# Substitutions in a minibinder against an integrase-like protein

The target was an integrase-like protein from Serpentinicella alkaliphila, possibly a single domain of it, and the binder was a 93-residue helical miniprotein. All structures and binding outcomes here were computed, not measured.

Target sequence: MSQLLEKMKMDLTLNEYSPNTQKTYLDNVSHLSKHFAKPPGLLTEDDIRDYLFHSITVRKLSSSFVNTAYSAIKFFFETTLGRDWNM

Starting binder: MSREEKALEEIREILREKGISEEDIDLFLERARGAKDEEKRKKLIELVRKADKKLLERIIKILKEADKEAVVEYFKYFDPEDVFEDFLEAASQ

Predicted complex (target, then binder):
């Protein structure tokens, strides 16, 4: 697990997320990173949009998946990376 | 009528003028409701007006084959120019 994902785990714990939610959020960001073969810190807003579009139109994933993935990635960018999340 | 309803009705009229069936128009509007911000709705109207019928029909096919609520959330989360461009690109392949 990268140093940023370790920081994300700490941030999730400090924000009182349950262990199950922590695992789900970390898995989403890890999967996104592996999808583009990019370290999590180099992911862009365009990468995130493309990931979700592919998930919806190619993988035919549910709204539950999209909502969870969006929330996990938003947390990562805003809290762990300290970036403005304005898509 | 709300601003949202007015915008959706304008999109309906544009699609109707282009010859899109009422069933397909309903399908498009049920998903485009995710674009709730007034600026997003204005951009969507302009994009729909510029698109030709054949590309619109292919976009609607993509929308039909995806989870409805996931598409609604996609319109909600992202700028409609990016959303529509993504669908146009997918429809062109």

The starting design sat against a largely helical surface. From binder helix 5, Tyr74 lay against target Arg49, Leu52, Phe53 and Ile56, while Ala70 and Tyr77 reached toward target Ser63 and Tyr70, respectively. From helix 6, Asp82 and Asp86 formed salt bridges with target Arg49, and Asp86, Phe87 and Ala90 rested on target Phe53. Each design was made from, and compared with, the best so far, called the parent.

## Helix 5 and its surroundings

E13K+Y77Q+D86L was expected to be a much weaker binder, and could not be placed reliably on the target. Binder Tyr77 had touched target Tyr70 and hydrogen-bonded to Asn67, Asp86 had paired with target Arg49, and Glu13 had made no lasting contact. No single cause could be identified.

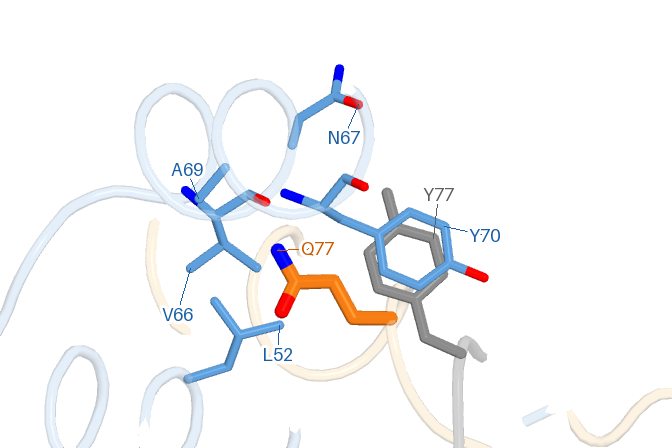
Y77Q overlaid on the parent's pose near target Asn67 and Tyr70, with the old side chain gray, the new one orange and target residues blue. Throughout, dashed lines are the polar contacts of just the one model drawn; a bond that most other predictions lack is treated as absent in the text.

D67Q+Y74I+Y77Q was also predicted to bind far more weakly, with no dependable pose. Binder Asp67 had contacted target Ser62 and the Ser63 backbone. Removing both tyrosines may have cost aromatic packing, along with Tyr74's hydrogen bond to the target Arg49 backbone.

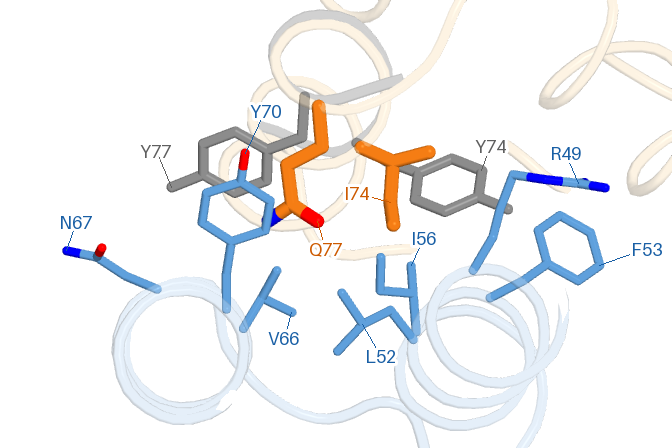
Y74I+Y77Q on the parent's pose, near target Arg49, Phe53 and Tyr70.

A66P+E69D+A70G gave a much weaker expected binder whose position was uncertain. Both binder alanines had touched target Ile56, whereas Glu69 only grazed Ser63. Proline restricts the backbone and glycine destabilizes helices, so the start of helix 5 may have been disturbed.

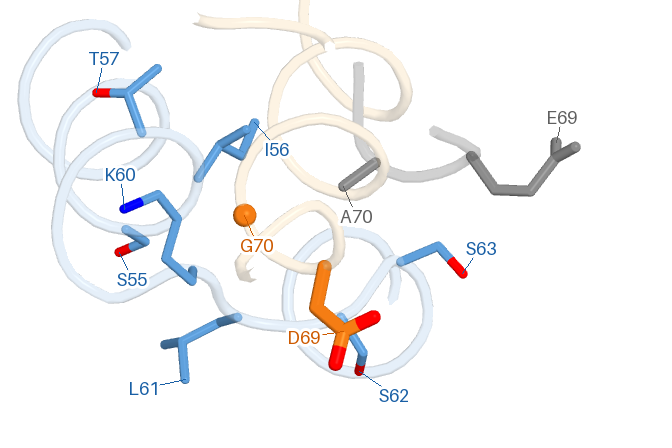
E69D+A70G on the parent's pose, near target Ile56 and Ser63.

## Around target Arg49

A7L+D82K+D86L was expected to be a much stronger binder and became the parent. Binder Asp86 had paired with target Arg49 but also lay near the like-charged Asp50. Leu86 packed against Arg49 and Phe53, plausibly replacing that repulsion with nonpolar contact. Binder Lys82 stayed against Arg49 despite trading a salt bridge for a like charge, and position 7 remained outside the interface.

Elsewhere, binder Phe78 gained contact with target Ile48, while Asp67 lost its hydrogen bond. No substitution was isolated, and D86L had already appeared in a much weaker predicted binder, so context evidently mattered.

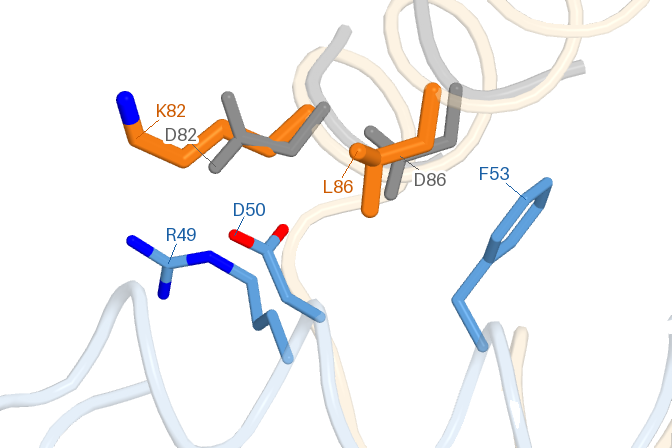
D82K+D86L beside target Arg49, Asp50 and Phe53.

With A66K+E73A+F78Y, expected binding fell sharply and the pose became unreliable. Binder Phe78 had nestled among target Ile48, Arg49, Leu52, Tyr70 and Met87, where an added hydroxyl may have fitted poorly. Binder Glu73 had touched target Asn67, and Ala66 had skimmed Ile56 and Lys60, whose charge could repel a lysine.

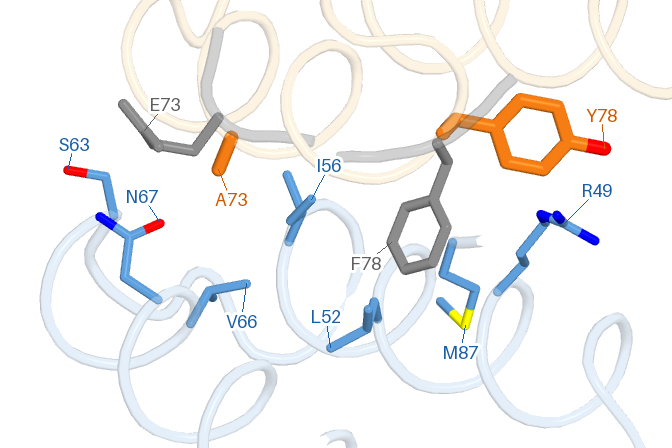
E73A+F78Y near target Arg49, Leu52, Asn67 and Met87.

## The target surface from Ile56 to Asn67

K6R+A70L+F84L was expected to be a far weaker binder, with no well-defined placement. Of these binder residues, only Ala70 had steadily contacted the target, at Ile56, Ser62 and Ser63. Leucine may have been too large there, though an effect of F84L on the fold could not be excluded.

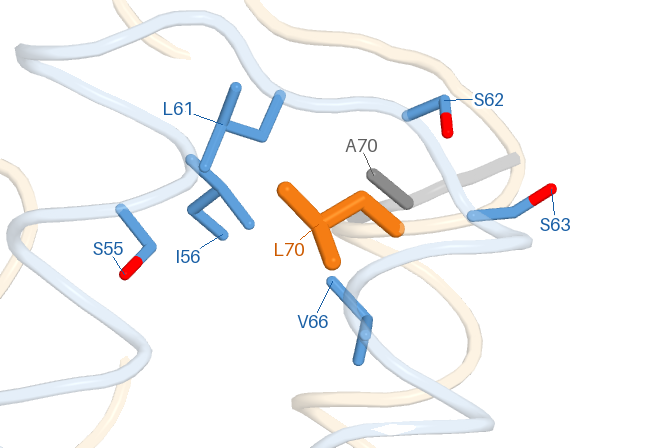
A70L on the parent's pose, near target Ile56, Ser62 and Ser63.

For A66L+E69N+V71I, the prediction was again much weaker binding and an uncertain pose. These binder positions had only brushed the target: Ala66 at Ile56 and Lys60, Glu69 at Ser63, and Val71 at Ile56. Such light contacts did not explain the loss.

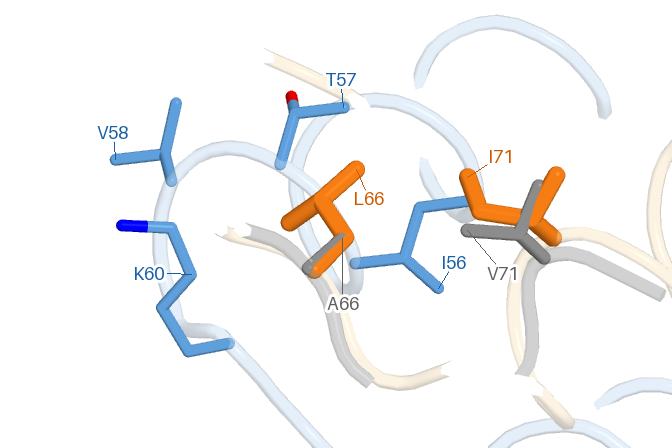
A66L+V71I on the parent's pose, near target Ile56 and Lys60.

E65Q+A70R+Y77I yielded a far weaker expected binder that lacked a credible pose. A long, charged arginine probably fitted badly in the space occupied by binder Ala70. Tyr77 had also contacted target Val66, Asn67 and Tyr70, while Glu65 had only skirted target Lys60.

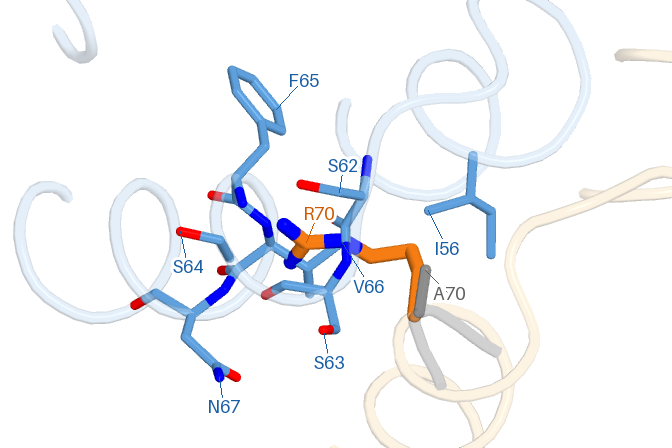
A70R on the parent's pose, near target Ile56, Ser62 and Ser63.

## The face around target Phe53

V71I+Y74K+F87Y was expected to be a much weaker binder and had no trustworthy placement. Lysine put a charge where binder Tyr74 had covered target Leu52, Phe53 and Ile56, a likely penalty on a nonpolar patch. The other substitutions altered binder Phe87, against target Phe53, and the peripheral Val71.

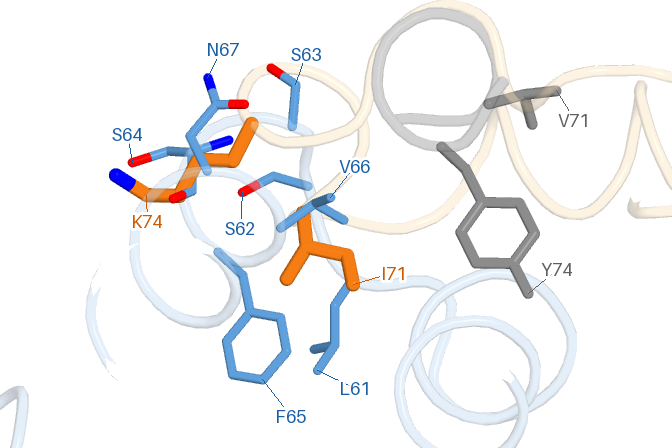
V71I+Y74K on the parent's pose, with target Ser62, Ser63, Val66 and Asn67.

Predicted binding also dropped steeply with E65M+D67L+F87V, leaving the pose unresolved. Valine offered less surface for target Phe53 than the binder's Phe87 ring. The design also removed acidic binder residues beside target Lys60 and Ser62, so either region could have contributed.

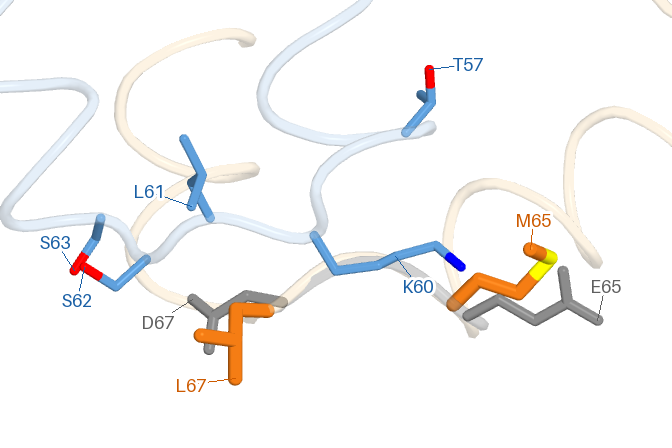
E65M+D67L on the parent's pose, near target Lys60 and Ser62.

A70V+Y74I+L86F was expected to be a far weaker binder, again without a reliable pose. It enlarged binder Ala70, beside target Ile56, and Leu86, against target Arg49 and Phe53, while removing Tyr74's ring and hydroxyl. All the replacements were nonpolar, suggesting that hydrophobicity alone was insufficient.

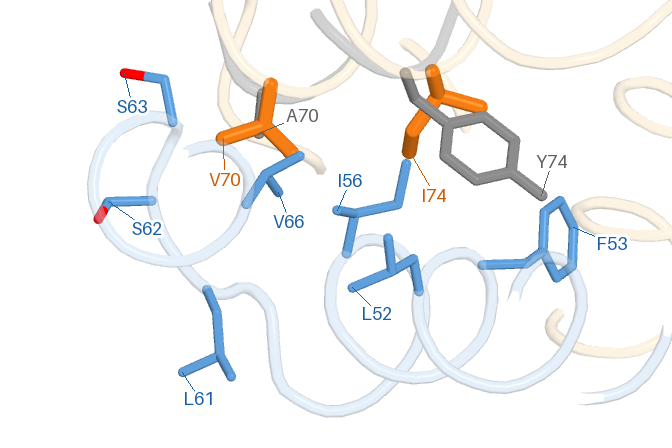
A70V+Y74I on the parent's pose, near target Leu52, Phe53 and Ile56.

From V71L+E73P+Y74W came a much weaker expected binder of uncertain orientation. Tryptophan was bulkier than binder Tyr74 and lacked the hydroxyl suited to the target Arg49 backbone. Proline, replacing Glu73 next to target Asn67, may have distorted helix 5, whereas Val71 had hardly touched the target.

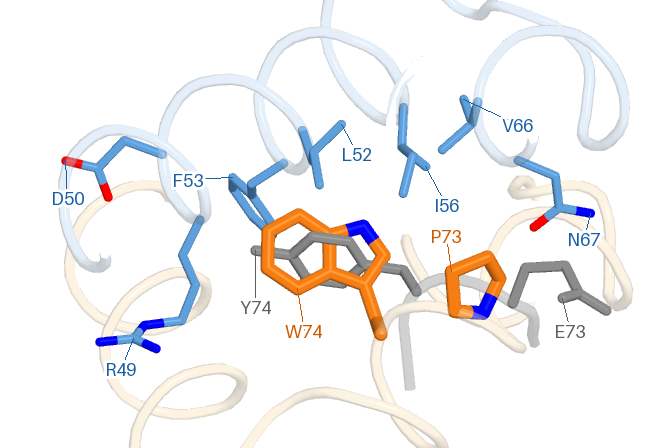
E73P+Y74W near target Arg49, Phe53, Ile56 and Asn67.

D67T+L86G+F87D was predicted to be far weaker as a binder, with no convincing pose. Glycine and aspartate probably stripped away the nonpolar cover that binder Leu86 and Phe87 had given target Phe53. Binder Asp67, which had touched target Ser62, changed at the same time.

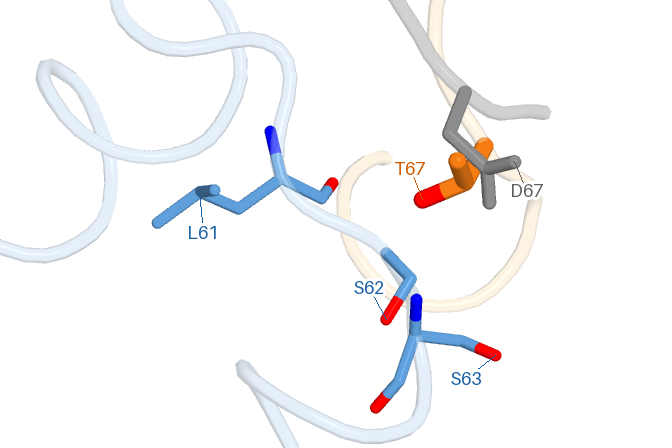
D67T on the parent's pose, near target Leu61, Ser62 and Ser63.

Much weaker binding was likewise expected of I62Q+E69Q+F87A, whose placement was unclear. Binder Ile62 had rested on target Thr57 and Phe87 on target Phe53, while Glu69 was marginal. The polar glutamine at 62 and small alanine at 87 may have reduced this packing.

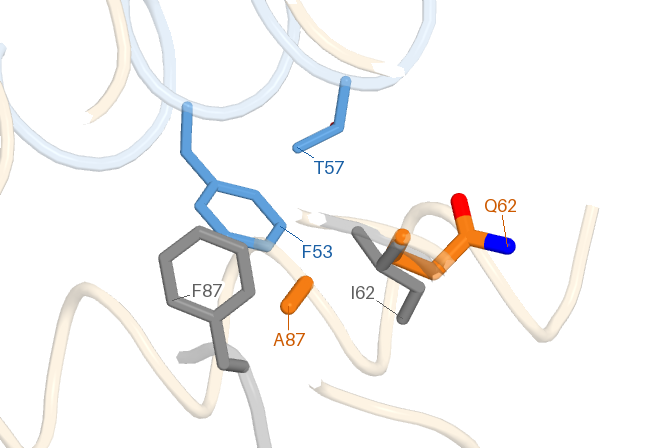
I62Q+F87A on the parent's pose, near target Phe53 and Thr57.

## The loops flanking helix 5

A66V+Y77L+F78I was expected to be a stronger binder and became the parent. Where binder Ala66 had only grazed the surface, Val66 packed against target Ile56, Thr57 and Lys60, plausibly filling spare room. Binder Leu77 kept contact with target Tyr70 but gave up Val66 and Asn67. Binder Ile78 retained target Arg49, Tyr70 and Met87 while losing Ile48 and Leu52.

Binder Glu73 now touched target Val66 and hydrogen-bonded to Asn67, perhaps compensating for the bond lost with Tyr77. Binder Ile62 left target Thr57, and Ala70 left target Ser63. The gain could not be assigned to one substitution, but neither aromatic ring was indispensable.

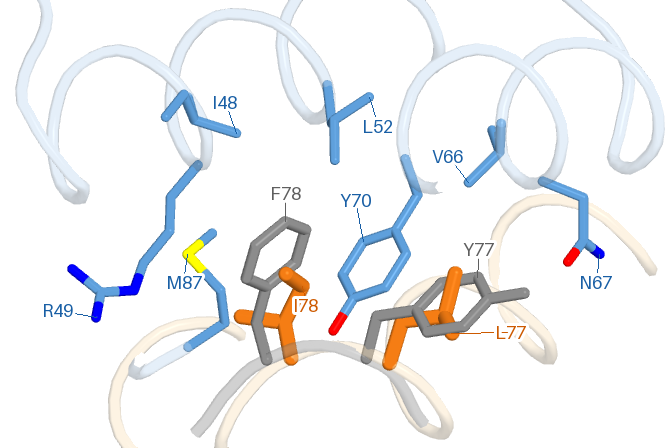
Y77L+F78I near target Arg49, Asn67, Tyr70 and Met87.

E69R+A70V+D79V was expected to be a much weaker binder than this parent, with no secure pose. Valine may have crowded the site of binder Ala70, against target Ile56 and Ser62. Binder Glu69 had barely reached target Ser63, and Asp79 had made a backbone-to-backbone hydrogen bond with target Met87, which valine could in principle retain.

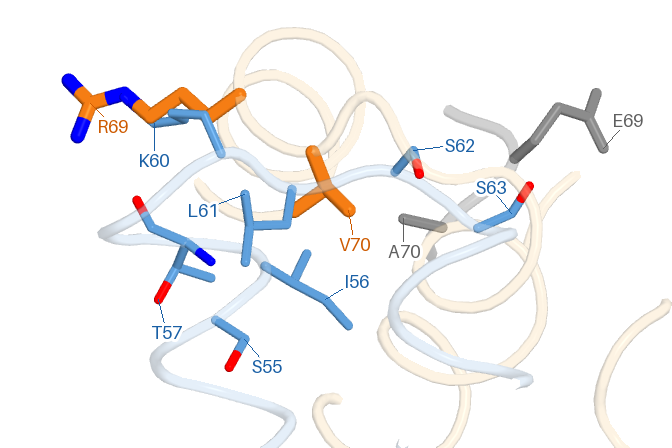
E69R+A70V on the parent's pose, near target Ile56, Ser62 and Ser63.

## The interface as a whole

The best design carried A7L+A66V+Y77L+F78I+D82K+D86L. It was expected to be a much stronger binder than the starting design, and its interface was modelled with confidence.

Final binder: MSREEKLLEEIREILREKGISEEDIDLFLERARGAKDEEKRKKLIELVRKADKKLLERIIKILKEVDKEAVVEYFKLIDPEKVFELFLEAASQ

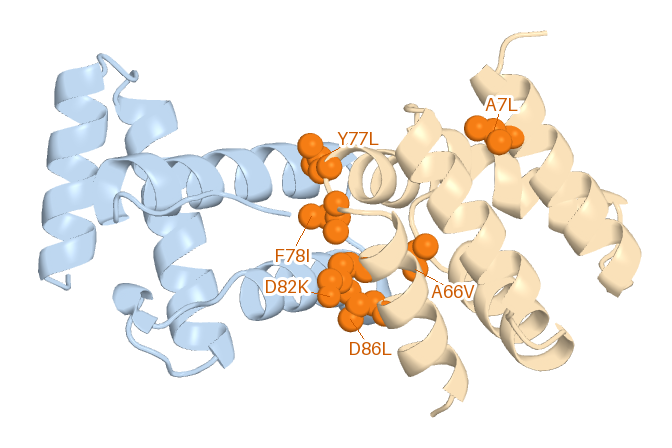
The final complex, with the target pale blue, the binder pale orange and side chains that differ from the start as orange spheres.

Because substitutions always came in groups, preferences at single positions remain inferences. The predictions favored close nonpolar packing over target Leu52, Phe53 and Ile56. On the binder, this meant tyrosine at 74, which also bonded to the target Arg49 backbone, and leucine at 86, phenylalanine at 87 and alanine at 90 around target Phe53. The original salt bridges to Arg49 were dispensable, and lysine was accommodated at binder position 82.

At the edges, the predictions favored valine at binder position 66, alanine at 70, and leucine and isoleucine at 77 and 78 against target Tyr70. Hydrogen bonds from binder Glu73 to target Asn67 and between the backbones of binder Asp79 and target Met87 completed the interface.

The predictions argued against replacing binder Ala70, Tyr74 or Phe87, or introducing proline or glycine into the contacting helices, since every such design was expected to bind far more weakly. Similar side chains were not reliable stand-ins either: leucine at binder position 66 and isoleucine at 77 appeared only in much weaker predicted binders.